The binder covers a surface of an alphaproteobacterial transcription elongation factor that runs from helices bearing charged and hydrophobic side chains to neighboring strands and loops. All structures here are computer models, and the binding outcomes are predicted from them rather than measured.

Target: MSKTDRTALKRKLKQAMLDLEAAELATAQEHYARLLEESKLDDREGHDNSDIAEARENADLAAAFDHPVKDHHAKIDVLENMDFAPCDVIGPGAVVRLGRRRFVVSVSTSEFTFEGDTYMGISQQSPIYKAMDGLEAGETFAFNGRDVKVDEVF

Starting minibinder, the first working design: LLKEKFEKVEDKEDLKEFIEEIKEEYKDEKIEITSKEYKRKTKEGYAIVEINNVYFEILGQIITFILVLGFNKDGTVSERLSTAVASN

A model of the two together, with the target as the first chain:
């Protein structure tokens, strides 16, 4: 792959990850709003100790969805400010291939498909990143009792 | 992709099947499941809302699949919300 092709790939990959996070954020926000609306429609008739219990349950439910919303916002901010320029050394913005899996050192994500290949975002706080930070293609590192070879960095 | 499979989970029976698929595919990975139930007032009376979290670890990344099910008074599923959140 040429340097120009790598630059174009990495730019598209960053945008794909941003698009995925934005879609997840929109979904989480919509789900939260719907649940909140459904729980509040008839509250004008509540007037007793059950109102206190409902308030706690609403807070617990909001907390369960508030984290995903905040999480996706934070990940979008990190992605937007990260340099995805092609590189040879594992660090922020790098894509690392370990066998059939490609890891993007950026934000943690579930697996996704991009241009026919499987990718997963990993954060700089992840154990796998800490184990391979600063390595180059062809080097090996120990992880979970195994020697792992770095197949590509780009 | 596991996320795409999870997005097809519509009820507790589908969730059970999804979990069994994960256990079979990722035999050596840790899997933890928690559930929490809430009641919330609606214009039809109240709904039971159940939050199910399936935690598992892939190469040091913790993936949480979240399934929220709303139940009608008759016990049928009235709504579902699903998402995946990755952390480390």
């Amino acid at each position: 792959m040429s340097k120009t092709d790598r630059t174009a790939l990495k730019r598209k990959l960053k945008q794909a990850m941003l698009d995925l996070e934005a879609a997840e954020l929109a979904t989480a926000q919509e789900h939260y709003a719907r649940l909140l609306e459904e729980s509040k429609l008839d509250d004008r008739e509540g007037h007793d100790n059950s109102d206190i219990a409902e308030a706690r349950e609403n807070a617990d439910l909001a907390a369960a969805f508030d984290h995903p919303v905040k999480d996706h916002h934070a990940k979008i901010d990190v992605l937007e400010n990260m340099d995805f320029a092609p590189c040879d050394v594992i660090g922020p913005g790098a894509v690392v291939r370990l066998g059939r899996r490609r890891f993007v050192v950026s934000v943690s994500t579930s697996e996704f498909t991009f241009e026919g290949d499987t990718y997963m975002g990993i954060s700089q706080q992840s154990p796998i990143y800490k184990a391979m930070d600063g390595l180059e293609a062809g080097e090996t590192f120990a992880f979970n009792g195994r020697d792992v070879k770095v197949d590509e960095v780009f | 992709l596991l996320k795409e499979k999870f997005e097809k989970v519509e009820d507790k029976e589908d969730l059970k099947e999804f979990i069994e698929e994960i256990k079979e595919e990722y035999k050596d990975e840790k899997i933890e499941i928690t559930s929490k139930e809430y009641k919330r007032k609606t214009k039809e009376g109240y709904a039971i809302v159940e939050i199910n979290n399936v935690y598992f670890e892939i190469l040091g990344q913790i993936i949480t699949f979240i399934l929220v099910l709303g139940f009608n008074k008759d016990g049928t599923v009235s709504e579902r919300l699903s998402t995946a959140v990755a952390s480390n």

What happens on changing binder serine 82 to tyrosine? The mutant is predicted to bind better and becomes the working design. Serine only grazes target His31, whereas tyrosine lies against Thr27 and His31 and makes a backbone hydrogen bond to His31. The ring probably covers helix surface that serine cannot reach.

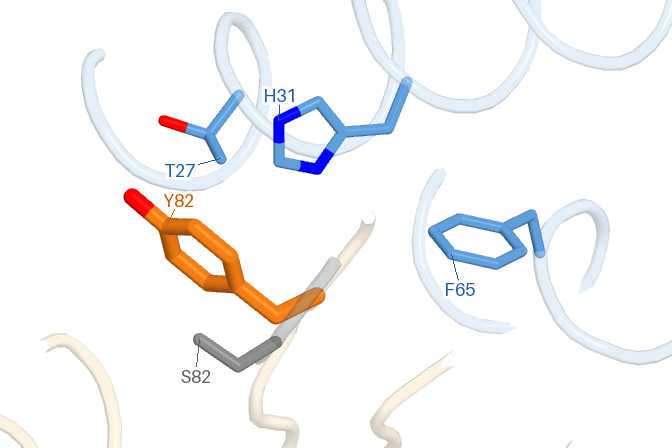
Serine 82 to tyrosine, with the old side chain gray, the new one orange, and target Thr27, His31 and Phe65 blue. Only one of the repeated predictions is pictured each time, with dashes for its possible hydrogen bonds; a bond that most other predictions lack is treated as absent in the text.

How does tyrosine 82 to phenylalanine fare with asparagine 88 to tyrosine? The modelled interface deteriorates. Binder Tyr88 gains contacts around target Ser123 and Pro127, but binder Phe82 loses the hold on target Thr27 and His31. That loss may outweigh the gain, though neither substitution is tested alone.

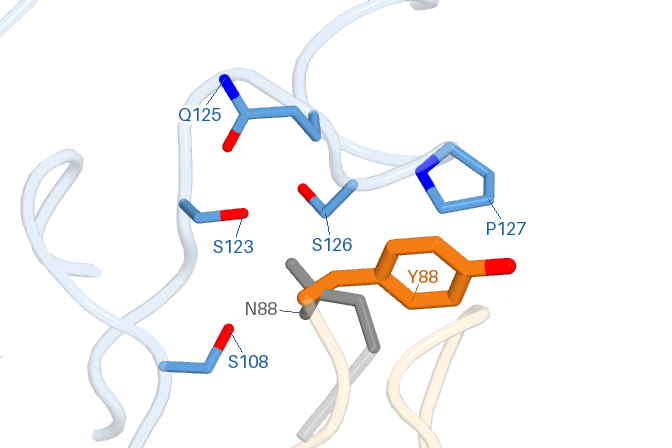
Asparagine 88 to tyrosine, near target Ser108, Ser123, Gln125 and Pro127.

What about tyrosine 38 to phenylalanine, alanine 86 to lysine and asparagine 88 to tyrosine? The predicted loss is large. With no reliable placement of the mutant, its contacts are unknown. Binder Ala86 sits by target Lys75, Ser108 and Thr109, where a long, positive side chain might be crowded or repelled.

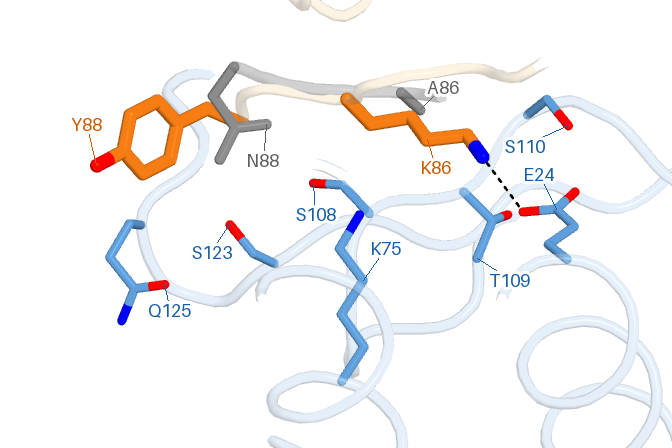
Alanine 86 to lysine and asparagine 88 to tyrosine, near target Lys75, Ser108 and Ser123.

What follows from arginine 40 to glutamine plus lysine 43 to glycine? This mutant is predicted to bind far worse, and its position is uncertain. Binder Lys43 has no stable contact, but Arg40 forms a salt bridge with target Glu38, which neutral glutamine cannot replace. Glycine may also loosen the binder's loop.

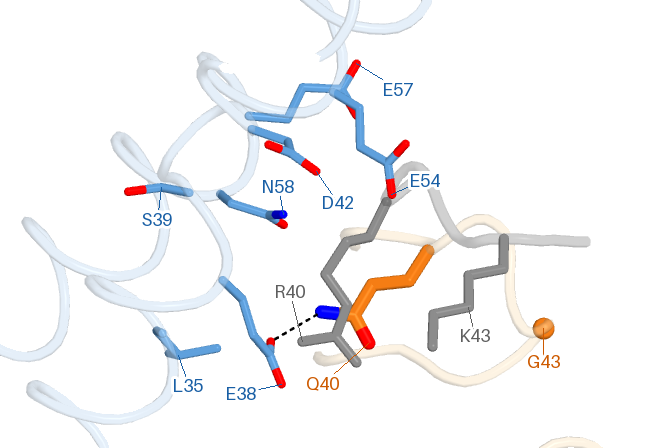
Arginine 40 to glutamine and lysine 43 to glycine, near target Glu38, Asp42 and Glu57.

How do tyrosine 82 to proline and alanine 84 to phenylalanine behave together? They bring a large predicted loss and no trustworthy complex. Proline removes the ring resting on target Thr27 and His31 and, lacking a backbone amide hydrogen, may disrupt the binder's strand. Phenylalanine's share cannot be separated.

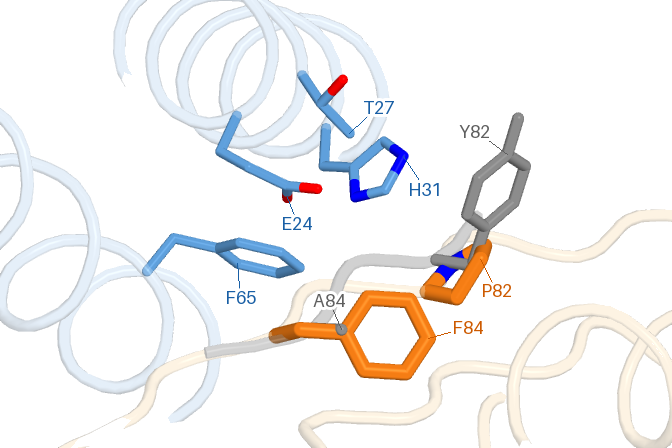
Tyrosine 82 to proline and alanine 84 to phenylalanine, near target Glu24, Thr27 and His31.

What comes of tyrosine 38 to leucine, arginine 40 to tryptophan and glutamate 79 to threonine? Binding is predicted to be worse. Binder Leu38 and Trp40 both touch target Leu61, but the salt bridges from binder Arg40 to target Glu38 and binder Glu79 to target Arg34 vanish. Hydrophobic contact apparently does not compensate.

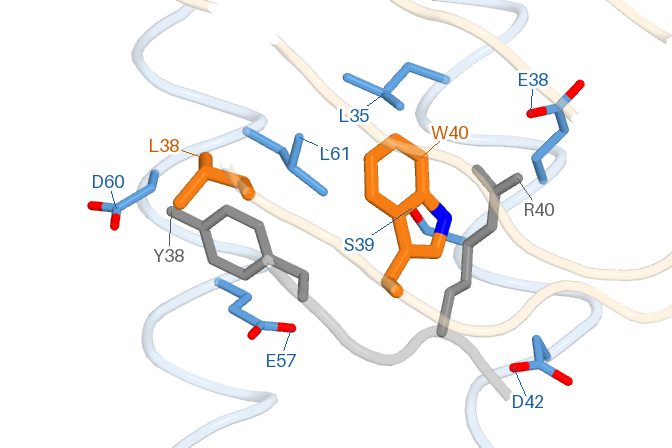
Arginine 40 to tryptophan and tyrosine 38 to leucine, near target Leu35, Glu38 and Leu61.

And lysine 3 to histidine, tyrosine 46 to phenylalanine and isoleucine 63 to glutamate? The modelled interface deteriorates sharply, leaving no dependable arrangement. In the working design, Lys3 pairs with target Glu24 and Ile63 rests on target Ser110, while binder Tyr46 hardly participates. Weakening that pair or burying a charge could each contribute.

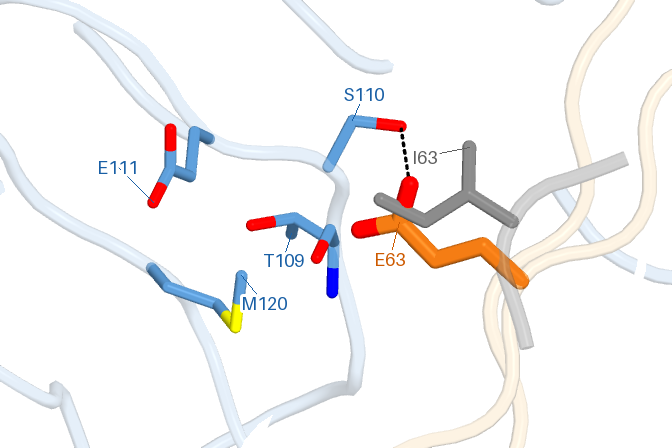
Isoleucine 63 to glutamate, near target Ser110, Glu111 and Met120.

What is the effect of leucine 59 to lysine with glycine 60 to leucine? The result is a predicted loss. Binder Lys59 gives up leucine's contacts with target Arg101 and Phe103. Although binder Leu60 reaches target Phe103 and Ile128, the binder shifts and its Lys3 loses the salt bridge to target Glu24.

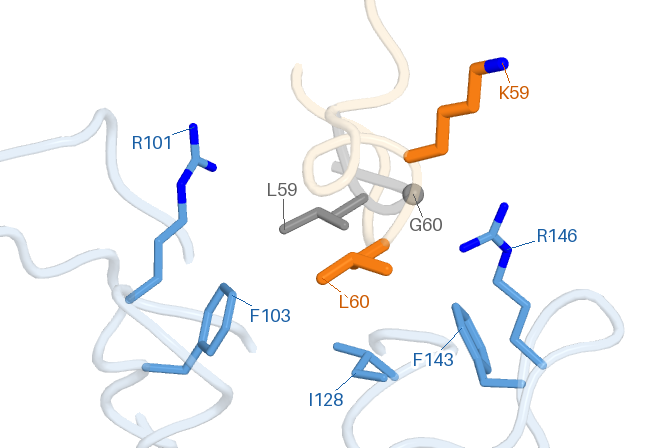
Leucine 59 to lysine and glycine 60 to leucine, near target Arg101, Phe103 and Ile128.

What does leucine 81 to glutamate do alone? The mutant is predicted to bind far worse and cannot be placed with confidence. Leucine nestles against target His31, Arg34 and Leu35. In this working design, a carboxylate there probably sacrifices hydrophobic packing without adequate compensation.

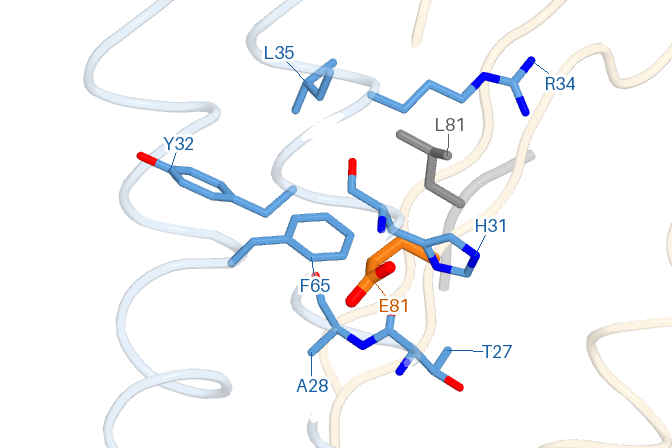
Leucine 81 to glutamate, overlaid on the earlier design's pose, near target His31, Arg34 and Leu35.

How about leucine 59 to phenylalanine with alanine 84 to phenylalanine? The modelled interface improves, and both join the working design. Binder Phe59 keeps target Arg101 and Phe103 and adds Met120 and Ile128, suggesting that a ring suits this largely hydrophobic patch. Binder Phe84 meets target Glu24 and makes a backbone hydrogen bond to His72, both of which alanine only brushes. Either substitution could supply the gain.

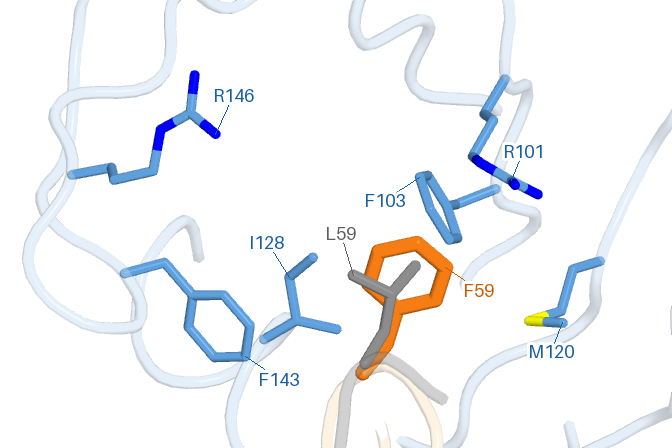
Leucine 59 to phenylalanine, near target Arg101, Phe103, Met120 and Ile128.

Where does glycine 70 to arginine with leucine 81 to glutamate lead? It gives a large predicted loss, with no credible bound position. Binder Gly70 has no lasting contact to lose, so removing leucine from target His31, Arg34 and Leu35 is again the likely cause.

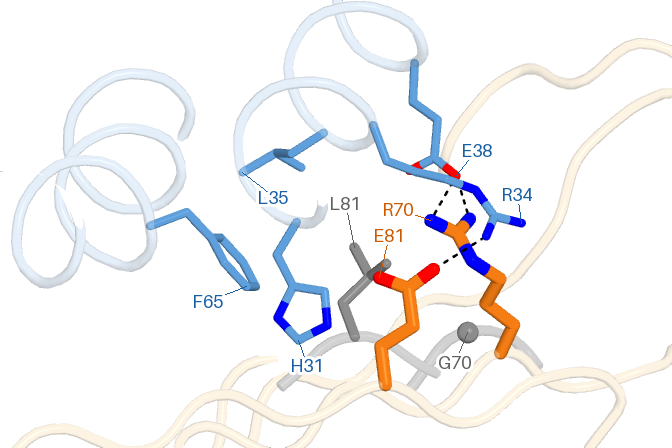
Leucine 81 to glutamate and glycine 70 to arginine, near target His31, Arg34 and Glu38.

What results from tyrosine 26 to phenylalanine and lysine 41 to arginine? Predicted binding is far worse. Binder Arg41 gains a salt bridge to target Asp51, but binder Phe26 lacks tyrosine's hydrogen bond to target Glu111, and binder Leu1 leaves target Glu111 and Phe112. These changes do not readily explain so large a loss.

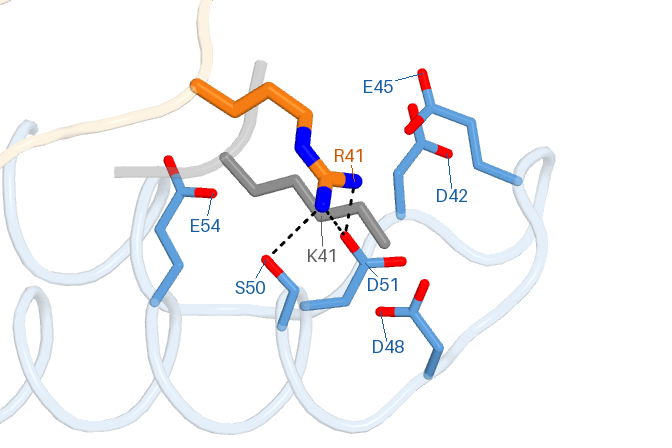
Lysine 41 to arginine, near target Asp42, Asp51 and Glu54.

How does isoleucine 58 to aspartate fare alongside glycine 70 to arginine? There is a predicted gain, and both are carried forward. Isoleucine only skims target Met120, whereas aspartate touches target Phe143, hydrogen-bonds to Asn144 and bonds backbone to backbone with Ile128. Binder Arg70, though near the positive target Arg34, pairs with target Glu38 in place of binder Arg40. The binder also shifts, so credit is hard to assign.

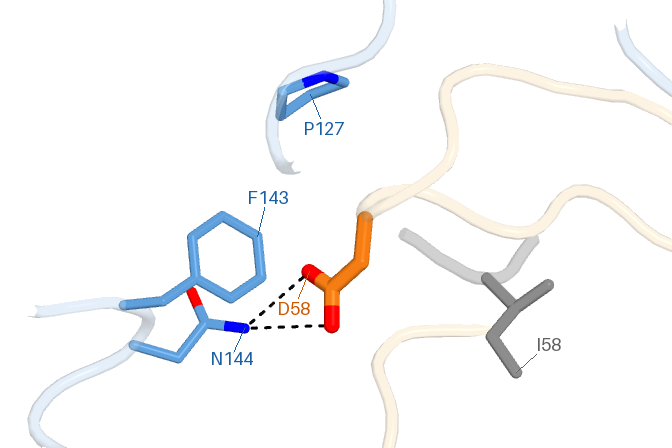
Isoleucine 58 to aspartate, with the old binder overlaid on the new pose, near target Pro127, Phe143 and Asn144.

What happens with tyrosine 46 to lysine, leucine 81 to glutamate and alanine 86 to valine? The mutant is predicted to bind better and becomes the working design. Binder Lys46 makes no stable contact, while Val86 extends alanine's packing from target Thr109 to Ser108 and Ser110. Binder Glu81 stays against target His31 and forms a salt bridge with target Arg34. The leucine it replaces no longer touches target Leu35, so the shifted binder may now accommodate a charge, or the other substitutions may offset its cost.

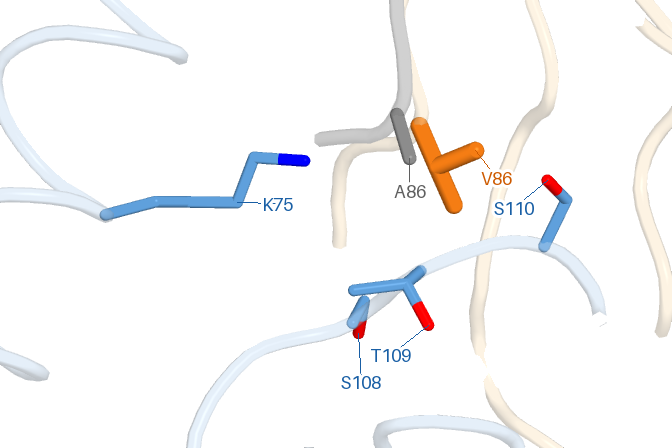
Alanine 86 to valine, near target Lys75, Ser108, Thr109 and Ser110.

What about isoleucine 66 to alanine, arginine 70 to proline and phenylalanine 84 to histidine? The modelled interface deteriorates greatly. None of the new residues holds a steady contact. Gone are isoleucine's packing on target Phe65, arginine's salt bridge to target Glu38 and phenylalanine's contacts with target His72 and Ser110. Proline may also distort the binder's strand.

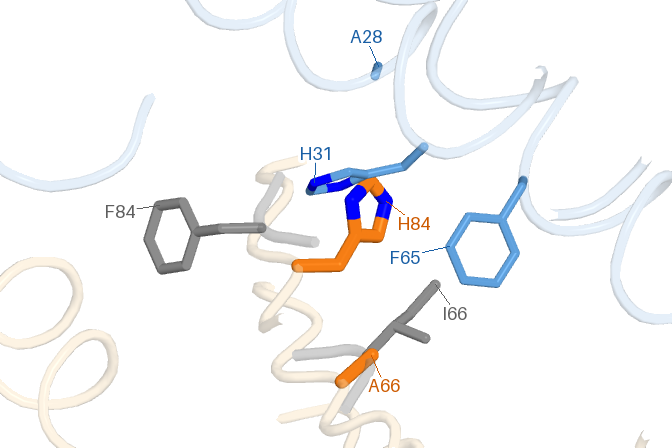
Phenylalanine 84 to histidine and isoleucine 66 to alanine, with the old binder overlaid on the new pose, near target Ala28, His31 and Phe65.

The best design overall carries Lys46, Asp58, Phe59, Arg70, Glu81, Tyr82, Phe84 and Val86. Its interface is modelled with confidence, and it is predicted to bind far better than the start.

Its sequence: LLKEKFEKVEDKEDLKEFIEEIKEEYKDEKIEITSKEYKRKTKEGKAIVEINNVYFEDFGQIITFILVLRFNKDGTVSEREYTFVVSN

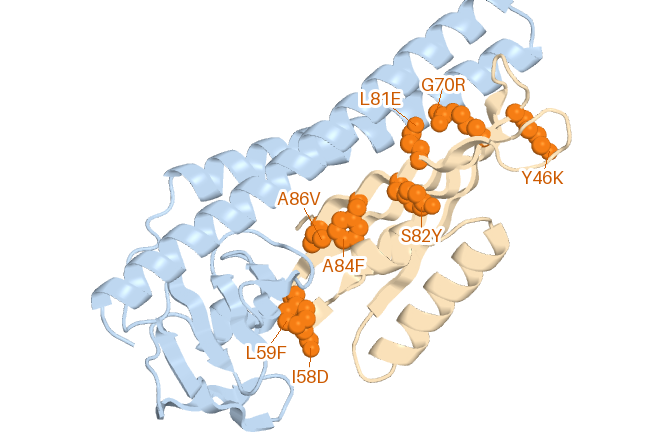
The final complex, with the target pale blue, the binder pale orange and side chains that differ from the start as orange spheres.

Along the target's helices, the predictions favor hydrophobic cover bordered by complementary charges. Binder Tyr38, Val49, Ile66 and Val68 cover target Leu61 and Phe65, while binder Arg40 hydrogen-bonds to target Ser39 and Asn58. Binder Arg70 pairs with target Glu38, and binder Glu79 and Glu81 with target Arg34. Tyrosine at binder position 82 is the only substitution to give a predicted gain alone, although it is not among the final contacts.

Across the rest of the site, the favored combinations put an aromatic ring at binder position 59 against target Phe103, Met120 and Ile128, and a hydrogen-bonding aspartate at binder position 58 beside target Asn144. Hydrophobic binder Phe84 and Val86 lie along the target loop around Ser110.

The predictions disfavor mutants that put proline in the binder's contacting strands, remove salt bridges without replacement, or place charges at packed binder positions 59, 63 and 86, though this evidence comes from combined substitutions. Glutamate at binder position 81 depends on context, and is tolerated only in the design where it is seen pairing with target Arg34.